# Side-chain swaps in a minibinder for a hemerythrin-like protein

The target is a hemerythrin-like domain-containing protein from an unclassified member of the Chitinophagaceae, and the sequence shown may be just one domain of it. The binder has 83 residues.

Target sequence: MLMKQWDTKLQETLDPPGLCNLVEKECQREIRLSCRKIADYFSQESNKVTPEPVYELVQLLFAKLQDEVEHLFLKETGIIFPAIKNAGPGYVIPPKIPENIHQTQQVIINLLLKLRQQLNNYVVQPGWCKEWKACVNELFLLEREIHQWIYIEQSLLYPSISSKPQSAE

Starting binder: MILKKLKKIAEFFKNSKQRDFAEDLVALIVYSIKEAKEKGSSKEEIEKILDKYFEIFEKLKEEVRFSKGDPLVKKLLKILEEL

The target's site includes a helical stretch bearing Asp67, His71, Leu74, Lys75, Gly78, Ile79, Pro82, Ala83 and Asn86. It continues through a loop from Tyr91 to Pro94 and into a helix with Pro95, Lys96, Ile97 and Asn100.

Every structure and outcome described here is a computational prediction, with no measurement behind it. Each mutant is made from the best design so far and compared with it, and all swaps are in the binder.

## 1. What does L25V/E63Y do to the starting design?

Result: The pair is predicted to be severely damaging. In the starting binder, Leu25 of helix 2 rests on target Ile79, and Glu63 of helix 3 on target Leu74. The mutant cannot be placed reliably on the target. Valine may be too short or tyrosine too bulky, but their effects cannot be separated.

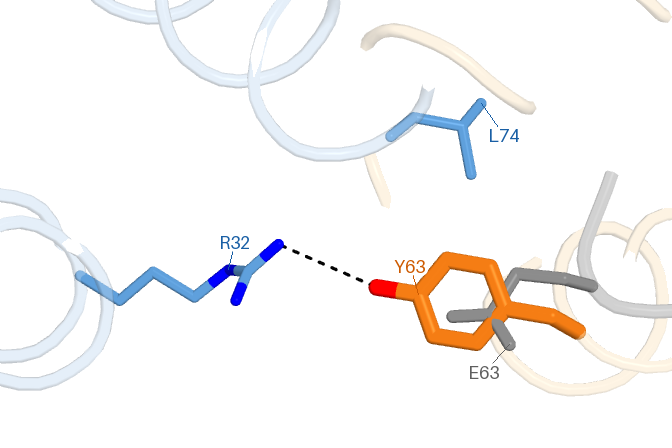
The E63Y swap with target Arg32 and Leu74; in all close-ups the old side chain is gray, the new one orange and target residues blue. Only one of the repeated predictions is pictured each time, with dashes for its possible hydrogen bonds; the discussion ignores those that don't recur across predictions.

## 2. How does S67Q fare?

Result: S67Q is predicted to be advantageous and is carried forward. Binder Ser67, in helix 3, only grazes target Leu74, and glutamine makes no lasting contact with the target. Binder Gln18 also leaves target His71, so the contacts do not explain the gain.

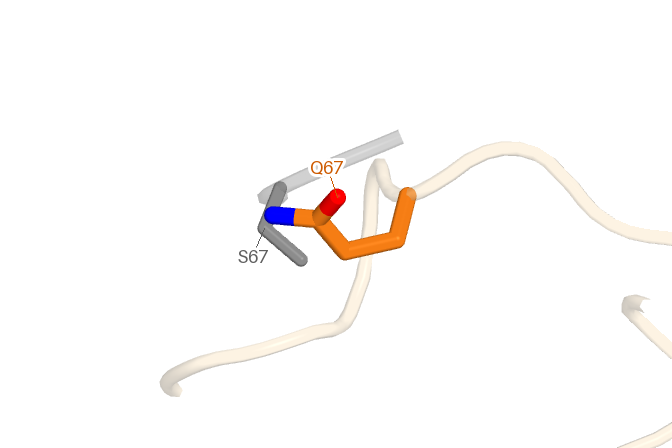
The S67Q swap, with the old binder laid onto the new pose and no target residue near enough to draw.

## 3. What happens with F21H?

Result: The prediction is heavy damage. Binder Phe21, in helix 2, lies against target His71, Leu74, Lys75 and Ile79, whereas the histidine mutant has no dependable pose. This largely greasy patch probably suits phenylalanine better than a smaller, polar ring.

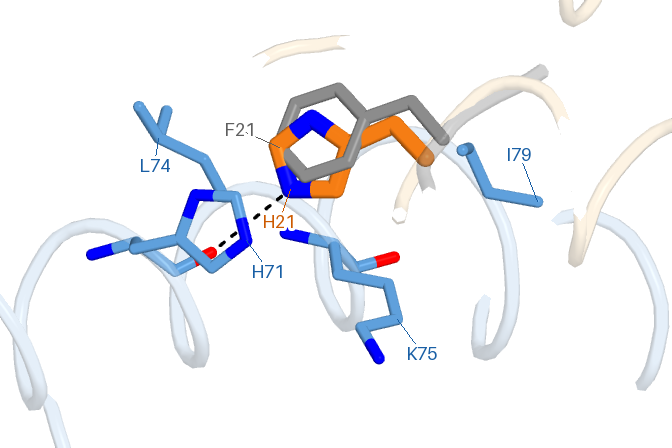
The F21H swap with target His71, Leu74, Lys75 and Ile79.

## 4. What is the effect of D24Y?

Result: This swap is predicted to be strongly damaging. Binder Asp24, in helix 2, touches target Lys75 and Ile97 and forms a salt bridge with the lysine. Tyrosine reaches target Ile79 and Ile80 as well, but cannot form the bridge. Nearby contacts shift too, with binder Leu28 leaving target Ala83. The added packing apparently fails to repay the lost charge pair.

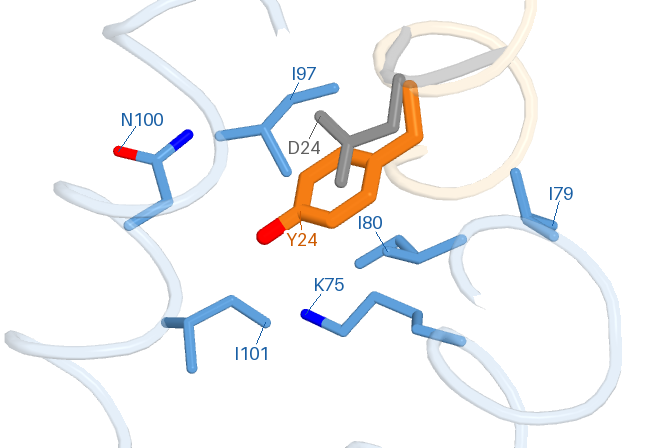
The D24Y swap with target Lys75, Ile79, Ile80, Ile97, Asn100 and Ile101.

## 5. How does the design respond to L77R?

Result: L77R is predicted to be advantageous, and it joins S67Q in the best design so far. Neither side chain at this position in binder helix 4 holds a contact with the target, although binder Gln18 returns to target His71. Any benefit is presumably indirect, and the contacts leave its cause unclear.

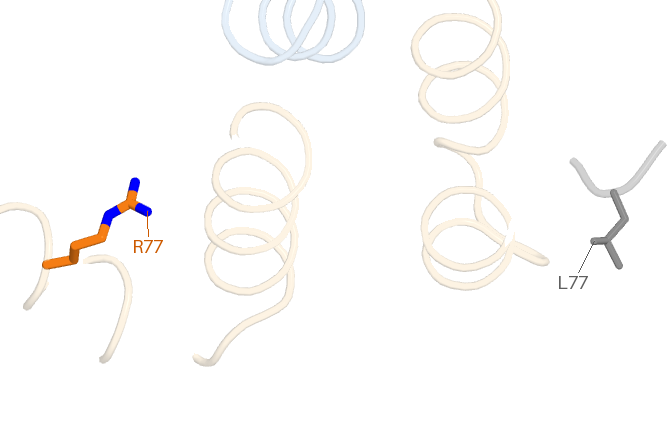
The L77R swap, with the old binder laid onto the new pose and no target residue within drawing range.

## 6. What comes of L25F/K78R?

Result: Together these swaps are predicted to be very damaging. Binder Phe25 meets target Ile79 just as leucine does, so its extra bulk finds no new partner. Binder position 78, in helix 4, stays off the target as lysine or arginine, and binder Gln18 loses target His71. The ring may fit poorly, but neither swap is tested alone.

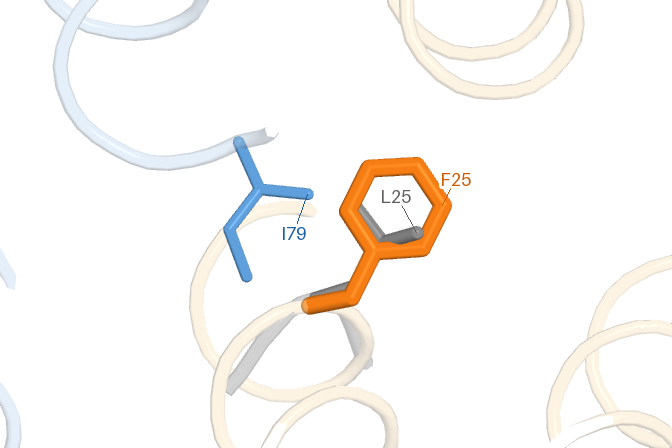
The L25F swap with target Ile79.

## 7. How does F21H/L28I compare?

Result: Severe damage is predicted for this mutant. Binder His21 keeps phenylalanine's partners and adds hydrogen bonds to the backbone of target His71 and Lys75. In binder helix 2, Ile28 retains leucine's contacts with target Ile93, Pro94 and Ile97 and adds Ala83, while Gln18 slips off target His71. F21H does badly by itself and could account for the outcome, leaving the effect of L28I unknown.

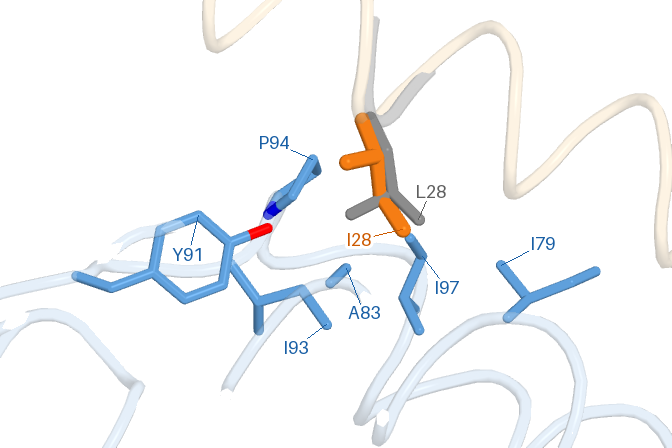
The L28I swap with target Ile79, Ala83, Tyr91, Ile93, Pro94 and Ile97.

## 8. What does Q67I do?

Result: It is predicted to be highly damaging. Binder Gln67 now just brushes target Leu74, and isoleucine packs against it, so the contacts offer no explanation. One possibility is that a side chain branched close to the backbone suits this part of helix 3 less well than glutamine.

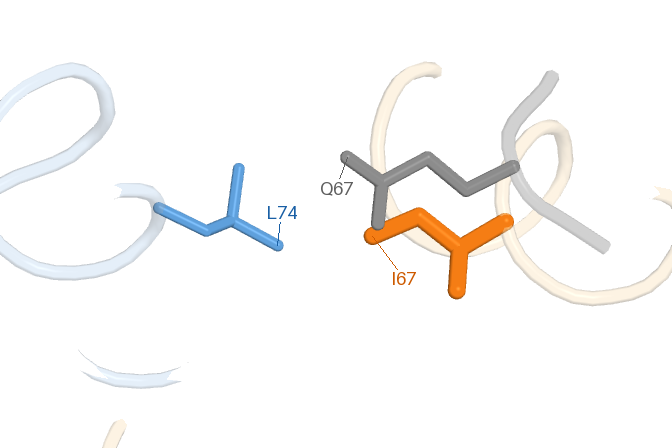
The Q67I swap with target Leu74.

## 9. What happens with L28V/K78R?

Result: The combination is predicted to be badly damaging. Binder Leu28 normally nestles against target Ile93, Pro94 and Ile97, with binder Lys78 clear of the interface, but the mutant finds no convincing pose. Valine may leave that hydrophobic surface underfilled. However, K78R also appears in mutant 6 and could contribute to both losses.

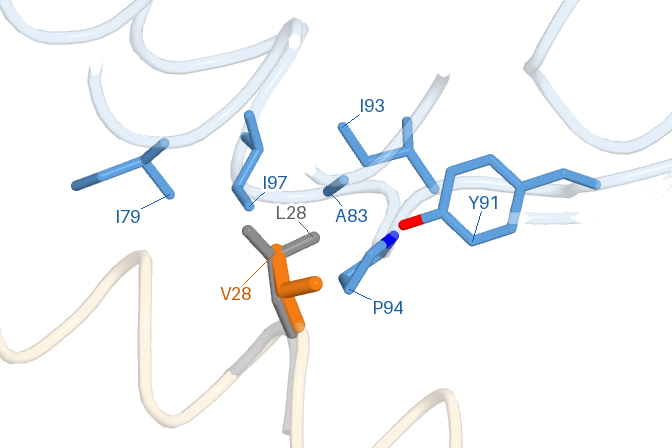
The L28V swap with target Ile79, Ala83, Tyr91, Ile93, Pro94 and Ile97.

## 10. How does D24N fare?

Result: D24N is predicted to be strongly damaging. Binder Asn24 still touches target Lys75 and Ile97, but the salt bridge is gone. Binder Lys17 takes over from Gln18 on target His71, while binder Leu25 and Tyr53 lose target Ile79 and Ala83, respectively. Since asparagine is nearly the same shape as aspartate, the missing negative charge is the likely cause.

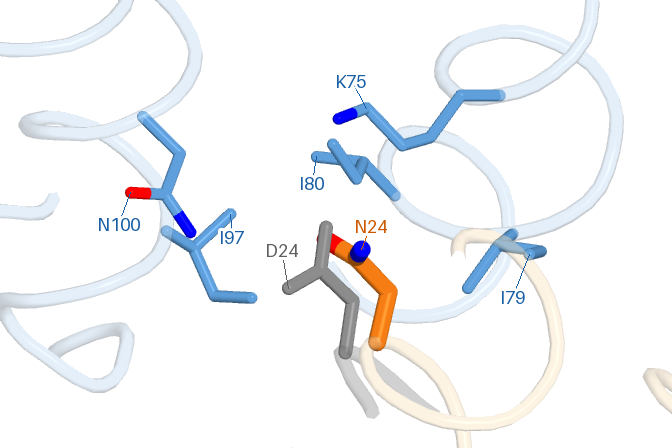
The D24N swap with target Lys75, Ile79, Ile80, Ile97 and Asn100.

## 11. What is the effect of K17R/D24Q?

Result: Here the prediction is major damage. Binder Lys17, in a loop, forms a salt bridge with target Asp67. Arginine keeps it, adds another to target Glu68 and touches target His71, which binder Gln18 leaves. Binder Gln24 stays on target Lys75 and Ile97 without a salt bridge. The other neutral replacements of Asp24 point to D24Q as the problem, though K17R is not isolated.

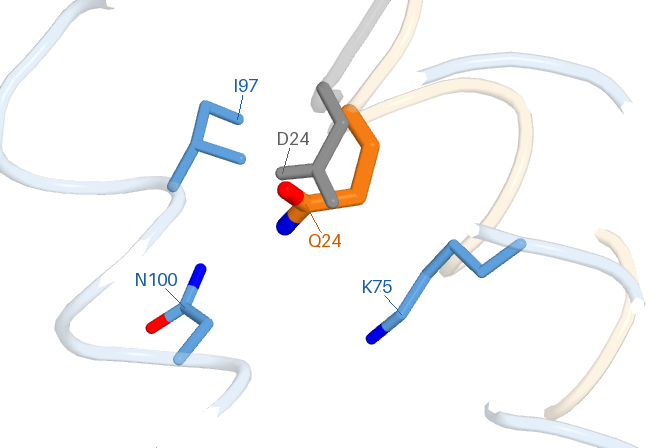
The D24Q swap with target Lys75, Ile97 and Asn100.

## 12. What comes of L25I/I56S?

Result: This mutant is predicted to be damaging, though less so than the earlier losses. Binder Ile25 preserves the contact with target Ile79. In helix 3, binder Ile56 sits on target Pro82, whereas serine only skims Gly78 and Pro82. Binder Lys52 gains target Asn86, and binder Gln18 loses target His71. Thinner hydrophobic cover over the proline is a plausible cause, but L25I may share the blame.

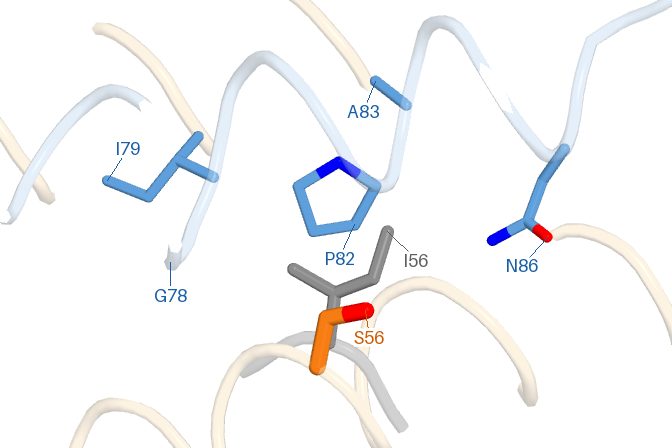
The I56S swap with target Gly78, Ile79, Pro82, Ala83 and Asn86.

## 13. How does the design respond to Q18F/A27E?

Result: The pair is predicted to be advantageous, and both swaps enter the best design so far. In the binder's loop, Phe18 replaces glutamine against target His71, perhaps giving a better ring-to-ring fit. In helix 2, binder Ala27 hardly reaches target Pro94, whereas glutamate lies along Pro94, Lys96 and Ile97. Its charge may suit the lysine, although no salt bridge is seen. Either swap, or both, could supply the gain.

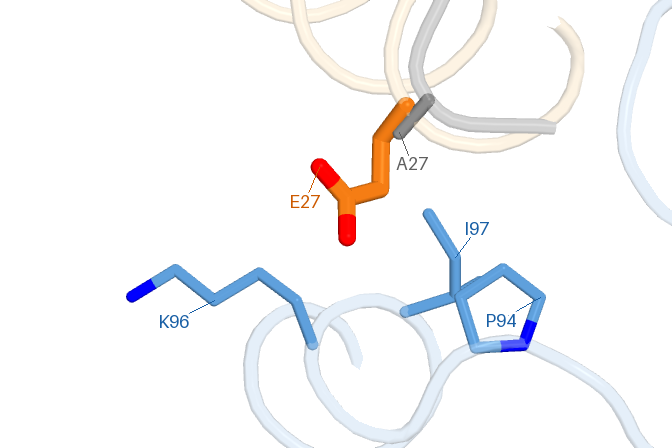
The A27E swap with target Pro94, Lys96 and Ile97.

## 14. What does Y31H do?

Result: Y31H is predicted to be tolerated, with little change either way, and is not carried forward. Binder Tyr31, in helix 2, covers target Ile93 and Pro94, while histidine keeps only Pro94. A smaller ring against the proline seems sufficient here.

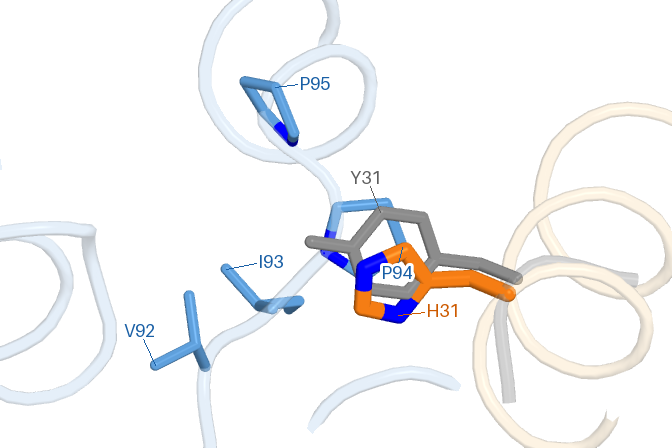
The Y31H swap with target Val92, Ile93, Pro94 and Pro95.

## 15. How does F18I compare?

Result: This swap is predicted to be severely damaging. Binder Phe18 packs against target His71, which isoleucine scarcely reaches, and binder Leu60 also loses target Leu74. Hydrophobicity alone appears insufficient. Reach probably matters, since the longer glutamine and phenylalanine can both lie against the histidine.

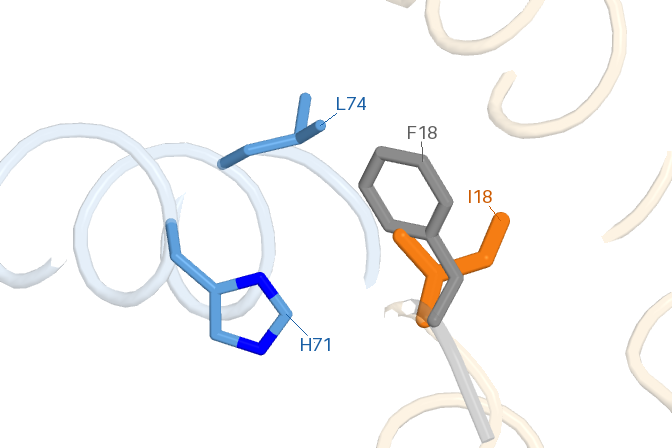
The F18I swap with target His71 and Leu74.

## The resulting design

The overall best is mutant 13, which carries Q18F/A27E/S67Q/L77R. It is predicted to be far better than the starting binder, and its interface is modelled with confidence.

Final binder: MILKKLKKIAEFFKNSKFRDFAEDLVELIVYSIKEAKEKGSSKEEIEKILDKYFEIFEKLKEEVRFQKGDPLVKKLRKILEEL

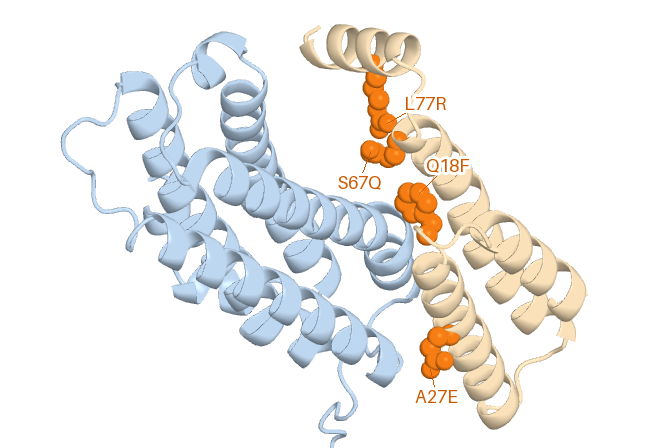
The whole final complex, with the target pale blue, the binder pale orange and side chains that differ from the start as orange spheres.

## What this target wants from a binder

The predictions favor a hydrophobic face on binder helix 2, supported by acidic side chains. The clearest preferences are for binder Phe21 against target His71, Leu74, Lys75 and Ile79, and for binder Asp24 paired with target Lys75. In the final model, Asp24 also hydrogen-bonds to target Asn100. Binder Asp20 engages target His71 and Lys75, and binder Lys17 pairs with target Asp67, though neither is tested alone.

Around this center, the models favor binder Phe18 on target His71 together with binder Glu27 along target Pro94, Lys96 and Ile97. Leucines at binder positions 25 and 28 cover target Ile79 and the Ile93–Ile97 region, although the evidence for keeping them comes only from paired swaps. Binder position 31 accepts tyrosine or histidine over target Pro94.

From helix 3, binder Tyr53 meets target Ala83, binder Ile56 meets target Pro82, and binder Leu60 and Glu63 meet target Leu74. Outside the main contacts, binder Gln67 and Arg77 are favored for reasons that remain unclear.

The predictions argue against neutralizing binder position 24, placing histidine at 21, or using isoleucine at 18 or 67. They also suggest caution in shrinking the hydrophobic side chains at 25, 28 and 56. Extra contacts are an unreliable guide, since several mutants gain them and are still predicted to be much worse.